The target was a bacterial DUF4258 domain-containing protein: MTTQFTGMKIFSTTLARDREAMGDNITRWIHDNQQLEIVDKIVTQSSDKEFHCLTITLFYRERPRP

The starting binder was an antibody Fv, numbered here sequentially along each chain: VH: QITLKESGPTLVKPTQTLTLTCTFSGFSLSTDITIDSWIRQPPGKALEWLALIISKDLKANNPSLKSRLTVTKDTSKNQVVLTMTNMDPVDTATYYCARGGHAILDEYWGQGTLVTVSS VL: DIQMTQSPSSLSTSVGDRVTITCRASQGIQNNLAWYQQKPGKAPKLLIYEASNLASGVASRFSGSGSGTDFTFTISSLQPEDVATYFCQQYFKAPFTFGQGTKLEIK

The two are predicted to dock like this:
Amino acid sequence: MTTQFTGMKIFSTTLARDREAMGDNITRWIHDNQQLEIVDKIVTQSSDKEFHCLTITLFYRERPRP
Amino acid sequence: QITLKESGPTLVKPTQTLTLTCTFSGFSLSTDITIDSWIRQPPGKALEWLALIISKDLKANNPSLKSRLTVTKDTSKNQVVLTMTNMDPVDTATYYCARGGHAILDEYWGQGTLVTVSS
Amino acid sequence: DIQMTQSPSSLSTSVGDRVTITCRASQGIQNNLAWYQQKPGKAPKLLIYEASNLASGVASRFSGSGSGTDFTFTISSLQPEDVATYFCQQYFKAPFTFGQGTKLEIK
């Protein structure tokens, strides 16, 4: 069985010090979207010498109704 | 530098199966995980999303095409493969593969390959 | 399926002018929207994601705004190299549909 998702949400920051704010934003978004089930996440980073760009992509689907 | 190249047949007869391969070349950035998509564009019409694949267990297909689509990913060959069964003249389009950049949806695109479906 | 409707279908304007293109979703998509530029014979290029974030290397004259169902793409001062067709795409709910496109030309 292949895991299916119906949508994705992208969070991105260019400054390392903004990572705590990103975590809070993700948590808030999940709380505000409880009709969505998070089925996976992908974390990526830039490899350049400047500040790293941290991006988190959440993959979600609609929760089944109770 | 990342480049993408679509390969496969350019002429297919109705009812046949289309198989397209996307081959990636260039330097990997900081992660082994990639987000890869297939999109098509019929001549003079809007782009149509076909599929997105991250891994064998994390993928999505356009539901309007139901079981006609299969997408697989071979990380050892750096390839993504689209298979589309029961081709019809309405499936005539330029087929693109695309890869997300640092984490941005579909930042890198191949040049596209025109697939014509006709008798 | 979520339909994406762009307006106008085509636009002819002068170098230096402000260009505004709109995209309307048939249902709410939050800000899960991207804008692409496509020049003839070439693959699309991502300009904007999450409705308002510029993609890497994209000129600052391009911008986007909106949330929910109504979205706006703006070129603050049209340049000759901006002649292209522009598309929106939603990725809130699969299938991730595109708008029909807006062809931008220079008078």

All structures and binding outcomes described here were computed predictions, and none was measured in an experiment.

The site consisted mostly of target strands and the loop near the target's N-terminus. Heavy-chain CDR-H2 lay against that loop and, together with CDR-H1, covered a hydrophobic patch formed by target F5, M8, I42 and F59. CDR-H3 reached target T44 and S46. Light-chain CDR-L3 paired its backbone with target T6 and M8, while CDR-L1 and CDR-L2 supplied polar contacts to target K9, W29, N33 and Y60. The starting Fv served as the current lead at the outset.

The first design carried heavy-chain S30R and came out about level in the prediction. Neither serine nor arginine held a steady contact with the target from this CDR-H1 position, and the edit was not kept.

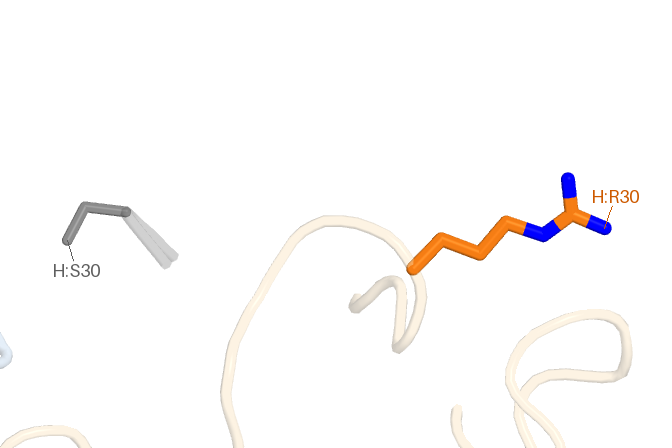
Heavy-chain S30R, with the old side chain gray and the new one orange; target residues, blue in close-ups, are too distant to appear here. The close-ups each come from a single predicted structure, whose polar contacts are dashed; some don't hold up in repeat predictions, and the text doesn't count them.

Heavy-chain L52F, in CDR-H2, was predicted to strengthen binding greatly. Phenylalanine rested against target F5 and M8 just as leucine had, so the larger aromatic ring probably filled the same hydrophobic space more completely. Although heavy-chain D57 lost a hydrogen bond to target T3, this design became the current lead.

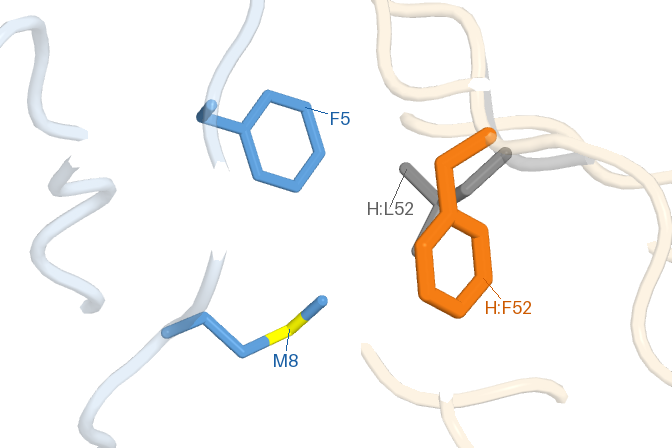
Heavy-chain L52F beside target F5 and M8.

Combining heavy-chain K59R and L105M with light-chain Y91D gave a far poorer predicted binder. Heavy-chain R59 lost the backbone pairing with target F5, and target I10 lost its contacts with light-chain 91 and heavy-chain 104 and 105. Putting a charged aspartate beside hydrophobic target M8 and I10 was plausibly costly, but its share could not be separated. The edits were dropped.

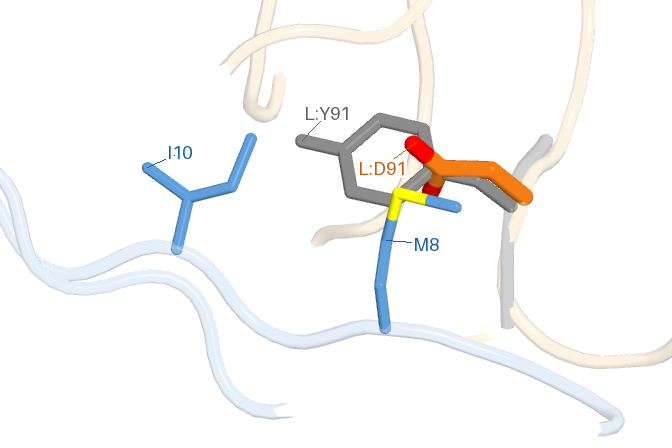
Light-chain Y91D with target M8 and I10.

With light-chain N32L, E50D and F96S, the design fell far behind the current lead in the prediction. Before, light-chain N32 had hydrogen-bonded to target Y60 and the M8 backbone, light-chain E50 had formed a salt bridge with target K9, and light-chain F96 had covered target F5, T6 and G7. The edited Fv could not be placed reliably, leaving no new contacts to interpret, and was set aside.

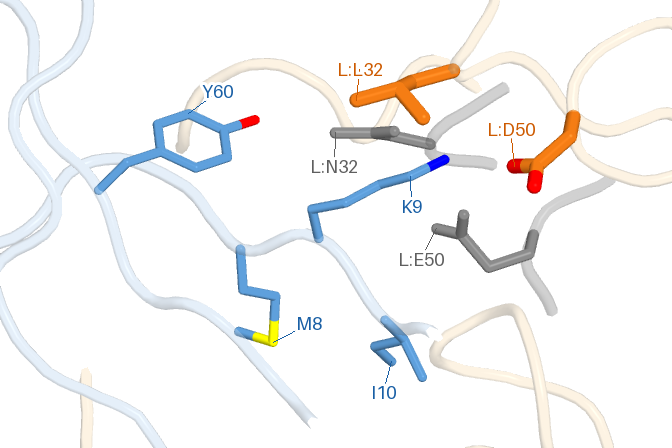
Light-chain N32L and E50D with target M8, K9, I10 and Y60.

Heavy-chain I35L and S55R together made the modelled interaction stronger. In CDR-H1, leucine kept isoleucine's contact with target F59 and also reached target M8, as heavy-chain L105 now did. In CDR-H2, arginine formed a salt bridge with target D40, where serine had made no lasting contact. Either the packing or the charge pairing could have helped, and both edits entered the current lead.

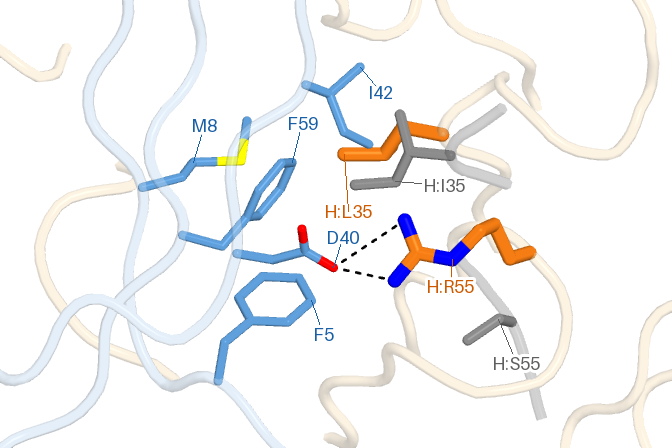
Heavy-chain I35L and S55R among target F5, M8, D40, I42 and F59.

Light-chain E50F, in CDR-L2, was predicted to weaken binding sharply. Phenylalanine still touched target I10 but could not replace the salt bridge to target K9, and some heavy-chain contacts with target M8 and T55 disappeared. A new hydrogen bond from light-chain Q30 to that lysine apparently did not make up for the missing negative charge. Glutamate stayed.

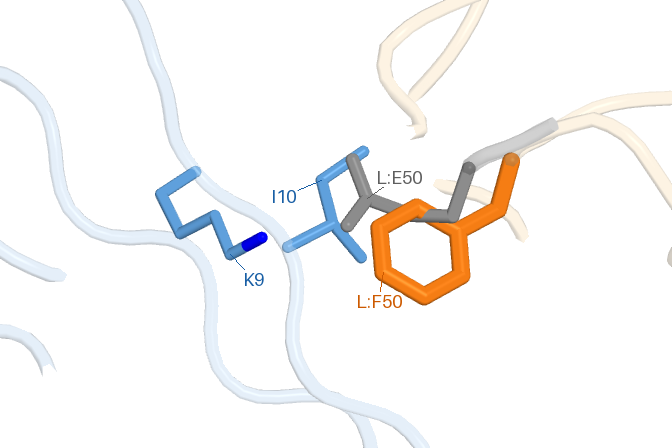
Light-chain E50F next to target K9 and I10.

A design with heavy-chain F52L and A60L plus light-chain Q30S underperformed in silico. Back as leucine, heavy-chain 52 no longer reached target M8, and the shorter light-chain S30 bonded to target W29 but not N33. Heavy-chain L60 still met target F5, yet its neighbor K59 lost backbone pairing with the target's N-terminal loop. Any of these losses could have mattered, and the current lead stood.

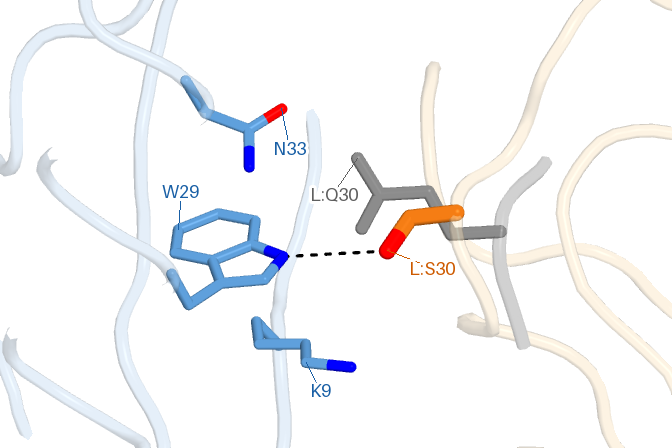
Light-chain Q30S with target K9, W29 and N33.

Heavy-chain I54M left predicted binding essentially unchanged. Methionine covered target I42 and F59 as isoleucine had, suggesting that either hydrophobic shape suited this spot. Nearby CDR-H2 backbone bonds moved from target T3 to Q4. Isoleucine was retained.

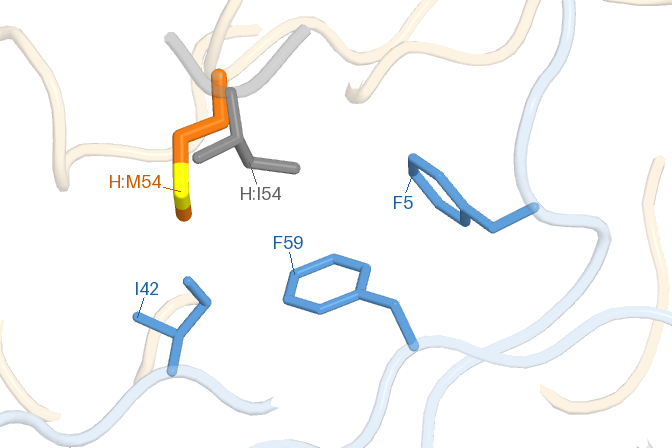
Heavy-chain I54M with target F5, I42 and F59.

Heavy-chain H102S with light-chain Y91M and F96H came out behind in the prediction. In CDR-H3, serine kept contact with target T44 and S46 but lost Q45 and T55. In CDR-L3, methionine did not reach target I10, and histidine exchanged packing along target F5 to G7 for a hydrogen bond to the T6 backbone. Reduced coverage of the target was a likely cause, though no edit was isolated. None was kept.

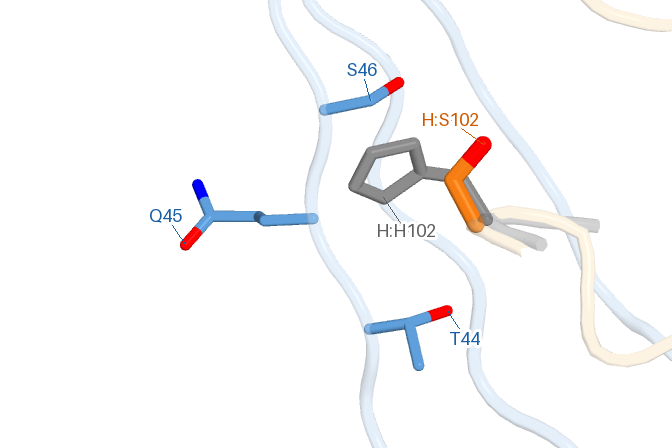
Heavy-chain H102S beside target T44, Q45 and S46.

Heavy-chain A60F, alone, made the modelled interaction much weaker. Alanine had sat against target F5, whereas phenylalanine only grazed it, and heavy-chain K59 lost its backbone bonds to target T3 and F5. The ring was probably too bulky to let the target loop lie along CDR-H2, so alanine remained.

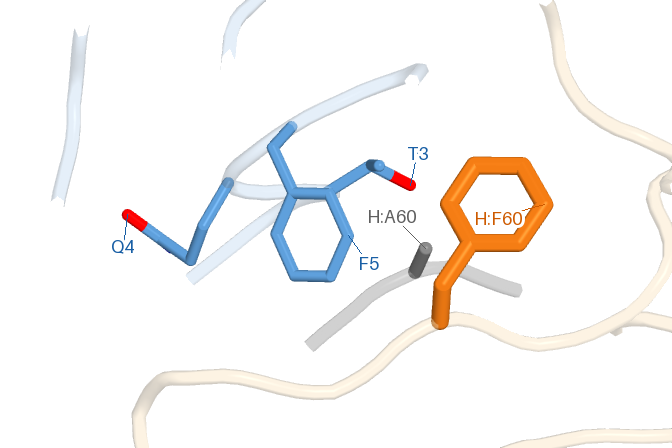
Heavy-chain A60F near target T3, Q4 and F5.

Heavy-chain A60L, this time with light-chain Q30N and N31D, produced a much poorer predicted binder. Leucine again touched target F5, but neighboring CDR-H2 residues lost packing with target T2 and T3. In CDR-L1, N30 bonded to target N33 but not W29, and D31 turned a hydrogen bond with target K9 into a salt bridge. That added charge pair did not rescue the combination, which was discarded.

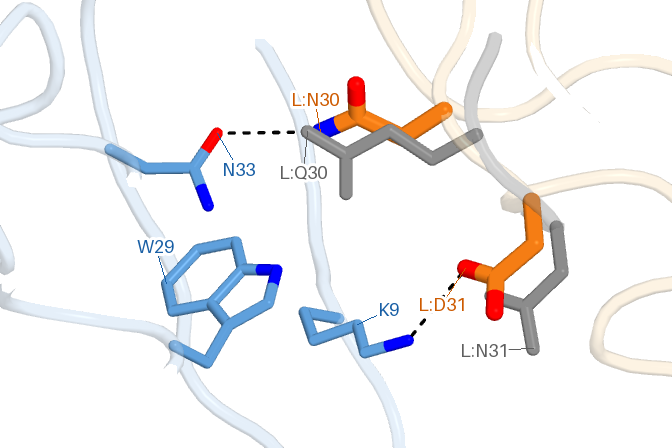
Light-chain Q30N and N31D with target K9, W29 and N33.

The design carrying heavy-chain D57G and I104T with light-chain N31S outperformed the current lead in silico. In CDR-H3, threonine gave up isoleucine's contact with target I10 but added a hydrogen bond to target T57, a suitably polar partner. Heavy-chain G57 lost the backbone pairing with target T3, while heavy-chain L58 and K59 gained backbone bonds to target Q4, perhaps helped by glycine's flexibility. Light-chain S31 lost the hydrogen bond to target K9. The credit belonged to the set, and all three edits were carried forward.

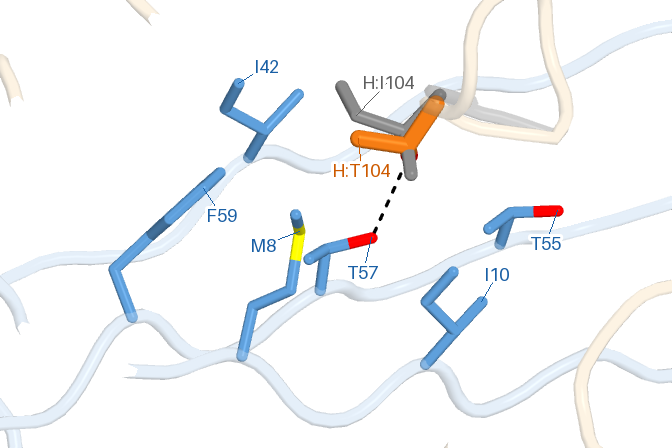
Heavy-chain I104T among target residues including I10, T55 and T57.

Heavy-chain A60F, tried on this new lead, was predicted to weaken binding. The ring merely brushed target Q4 and F5, replacing alanine's packing against the latter, and the CDR-H2 backbone bonds to target Q4 vanished. This again suggested too little room, and the edit was dropped.

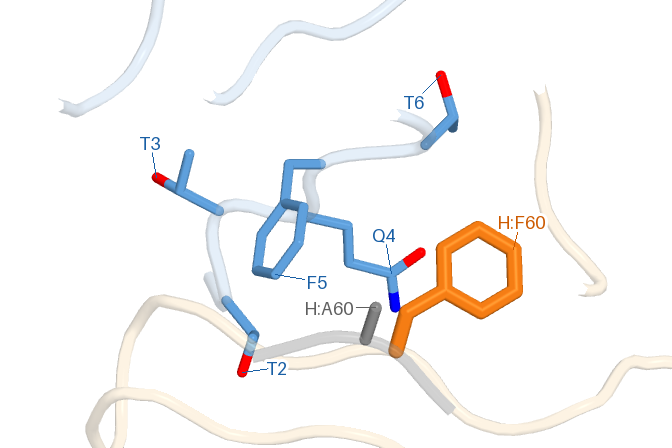
Heavy-chain A60F alongside target T2 through T6.

Heavy-chain T104I with light-chain N32V and Y91W came out far behind in the prediction. The restored isoleucine traded the hydrogen bond to target T57 for wider hydrophobic contact. Valine, however, could not make asparagine's bonds to target M8 and Y60, and tryptophan missed target I10 despite its size. The light-chain losses may have outweighed the extra packing, and the current lead was unchanged.

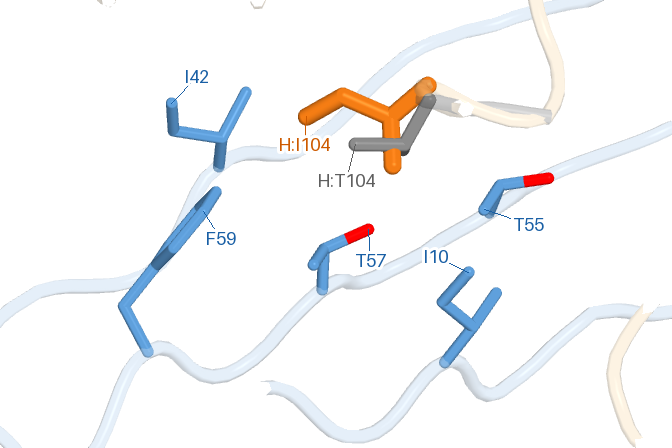
Heavy-chain T104I with target I10, I42, T55, T57 and F59.

With heavy-chain L58K and light-chain F96Y, the modelled interaction got far weaker. Lysine formed a salt bridge with target D40 and bonded to the V39 backbone, while tyrosine bonded to the backbone of target T6 and G7. Both positions, though, stopped touching target F5. The new polar bonds seemed a poor exchange for burying that ring, and neither edit was kept.

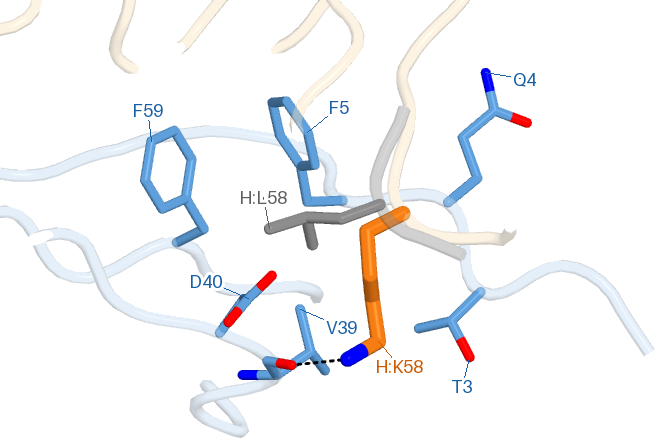
Heavy-chain L58K with target residues including F5, V39 and D40.

Light-chain N32L and Y91V underperformed by a wide margin in silico. Leucine lacked the amide that had bonded to target M8 and Y60, and valine lost both the backbone pairing with target M8 and tyrosine's packing against M8 and I10. The Fv shifted on the target, suggesting that the original pair had helped to position it. The current lead held.

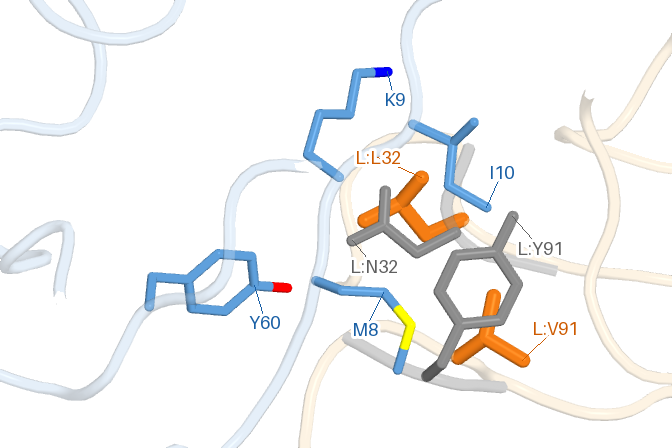
Light-chain Y91V and N32L with target M8, K9, I10 and Y60.

Light-chain N32W, E50L and A94H were together predicted to weaken binding greatly. They removed the amide that had bonded to target M8 and Y60, the charge paired with target K9, and the small side chain against target T6. No dependable bound arrangement emerged, so the contacts could not show which edit mattered most. The design was set aside.

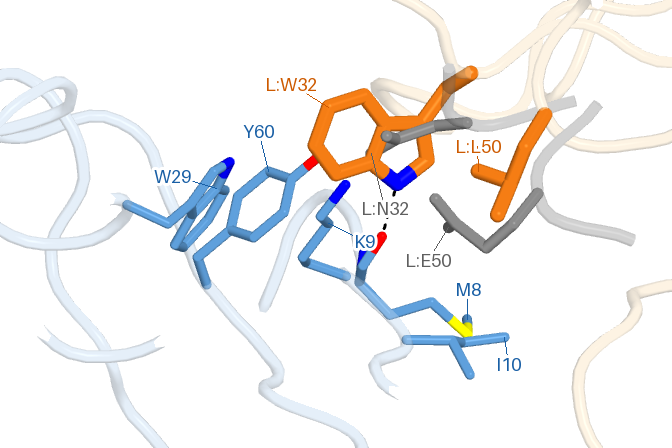
Light-chain N32W and E50L with target M8, K9, I10, W29 and Y60.

The best design overall, a far better predicted binder than the start, carried heavy-chain I35L, L52F, S55R, D57G and I104T and light-chain N31S: VH: QITLKESGPTLVKPTQTLTLTCTFSGFSLSTDITLDSWIRQPPGKALEWLAFIIRKGLKANNPSLKSRLTVTKDTSKNQVVLTMTNMDPVDTATYYCARGGHATLDEYWGQGTLVTVSS VL: DIQMTQSPSSLSTSVGDRVTITCRASQGIQSNLAWYQQKPGKAPKLLIYEASNLASGVASRFSGSGSGTDFTFTISSLQPEDVATYFCQQYFKAPFTFGQGTKLEIK

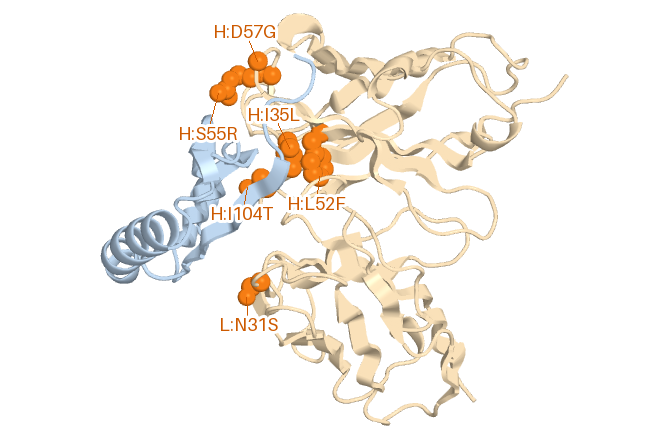
The whole final complex, with the target pale blue, the binder pale orange and side chains that differ from the start as orange spheres.

The predictions favored close hydrophobic cover over target F5, M8 and I10. Phenylalanine at heavy-chain 52 had the clearest support, because it helped as a lone edit. Heavy-chain L58 and light-chain Y91 and F96 also appeared worth preserving, although they were changed only in combinations. Heavy-chain 54 accepted isoleucine or methionine, whereas heavy-chain 60 did best as a small alanine beside the backbone pairing with the target loop.

Around that core, the predictions favored matched polar partners: glutamate at light-chain 50 for target K9 and, on evidence from combined edits, asparagine at light-chain 32 for target Y60 and the M8 backbone. Heavy-chain L35 against target M8, heavy-chain R55 facing target D40 and heavy-chain T104 facing target T57 were each favored as part of a group. The changes to avoid were bulk at heavy-chain 60, hydrophobic replacements at light-chain 32 or 50, and polar contacts gained at the cost of packing against target F5.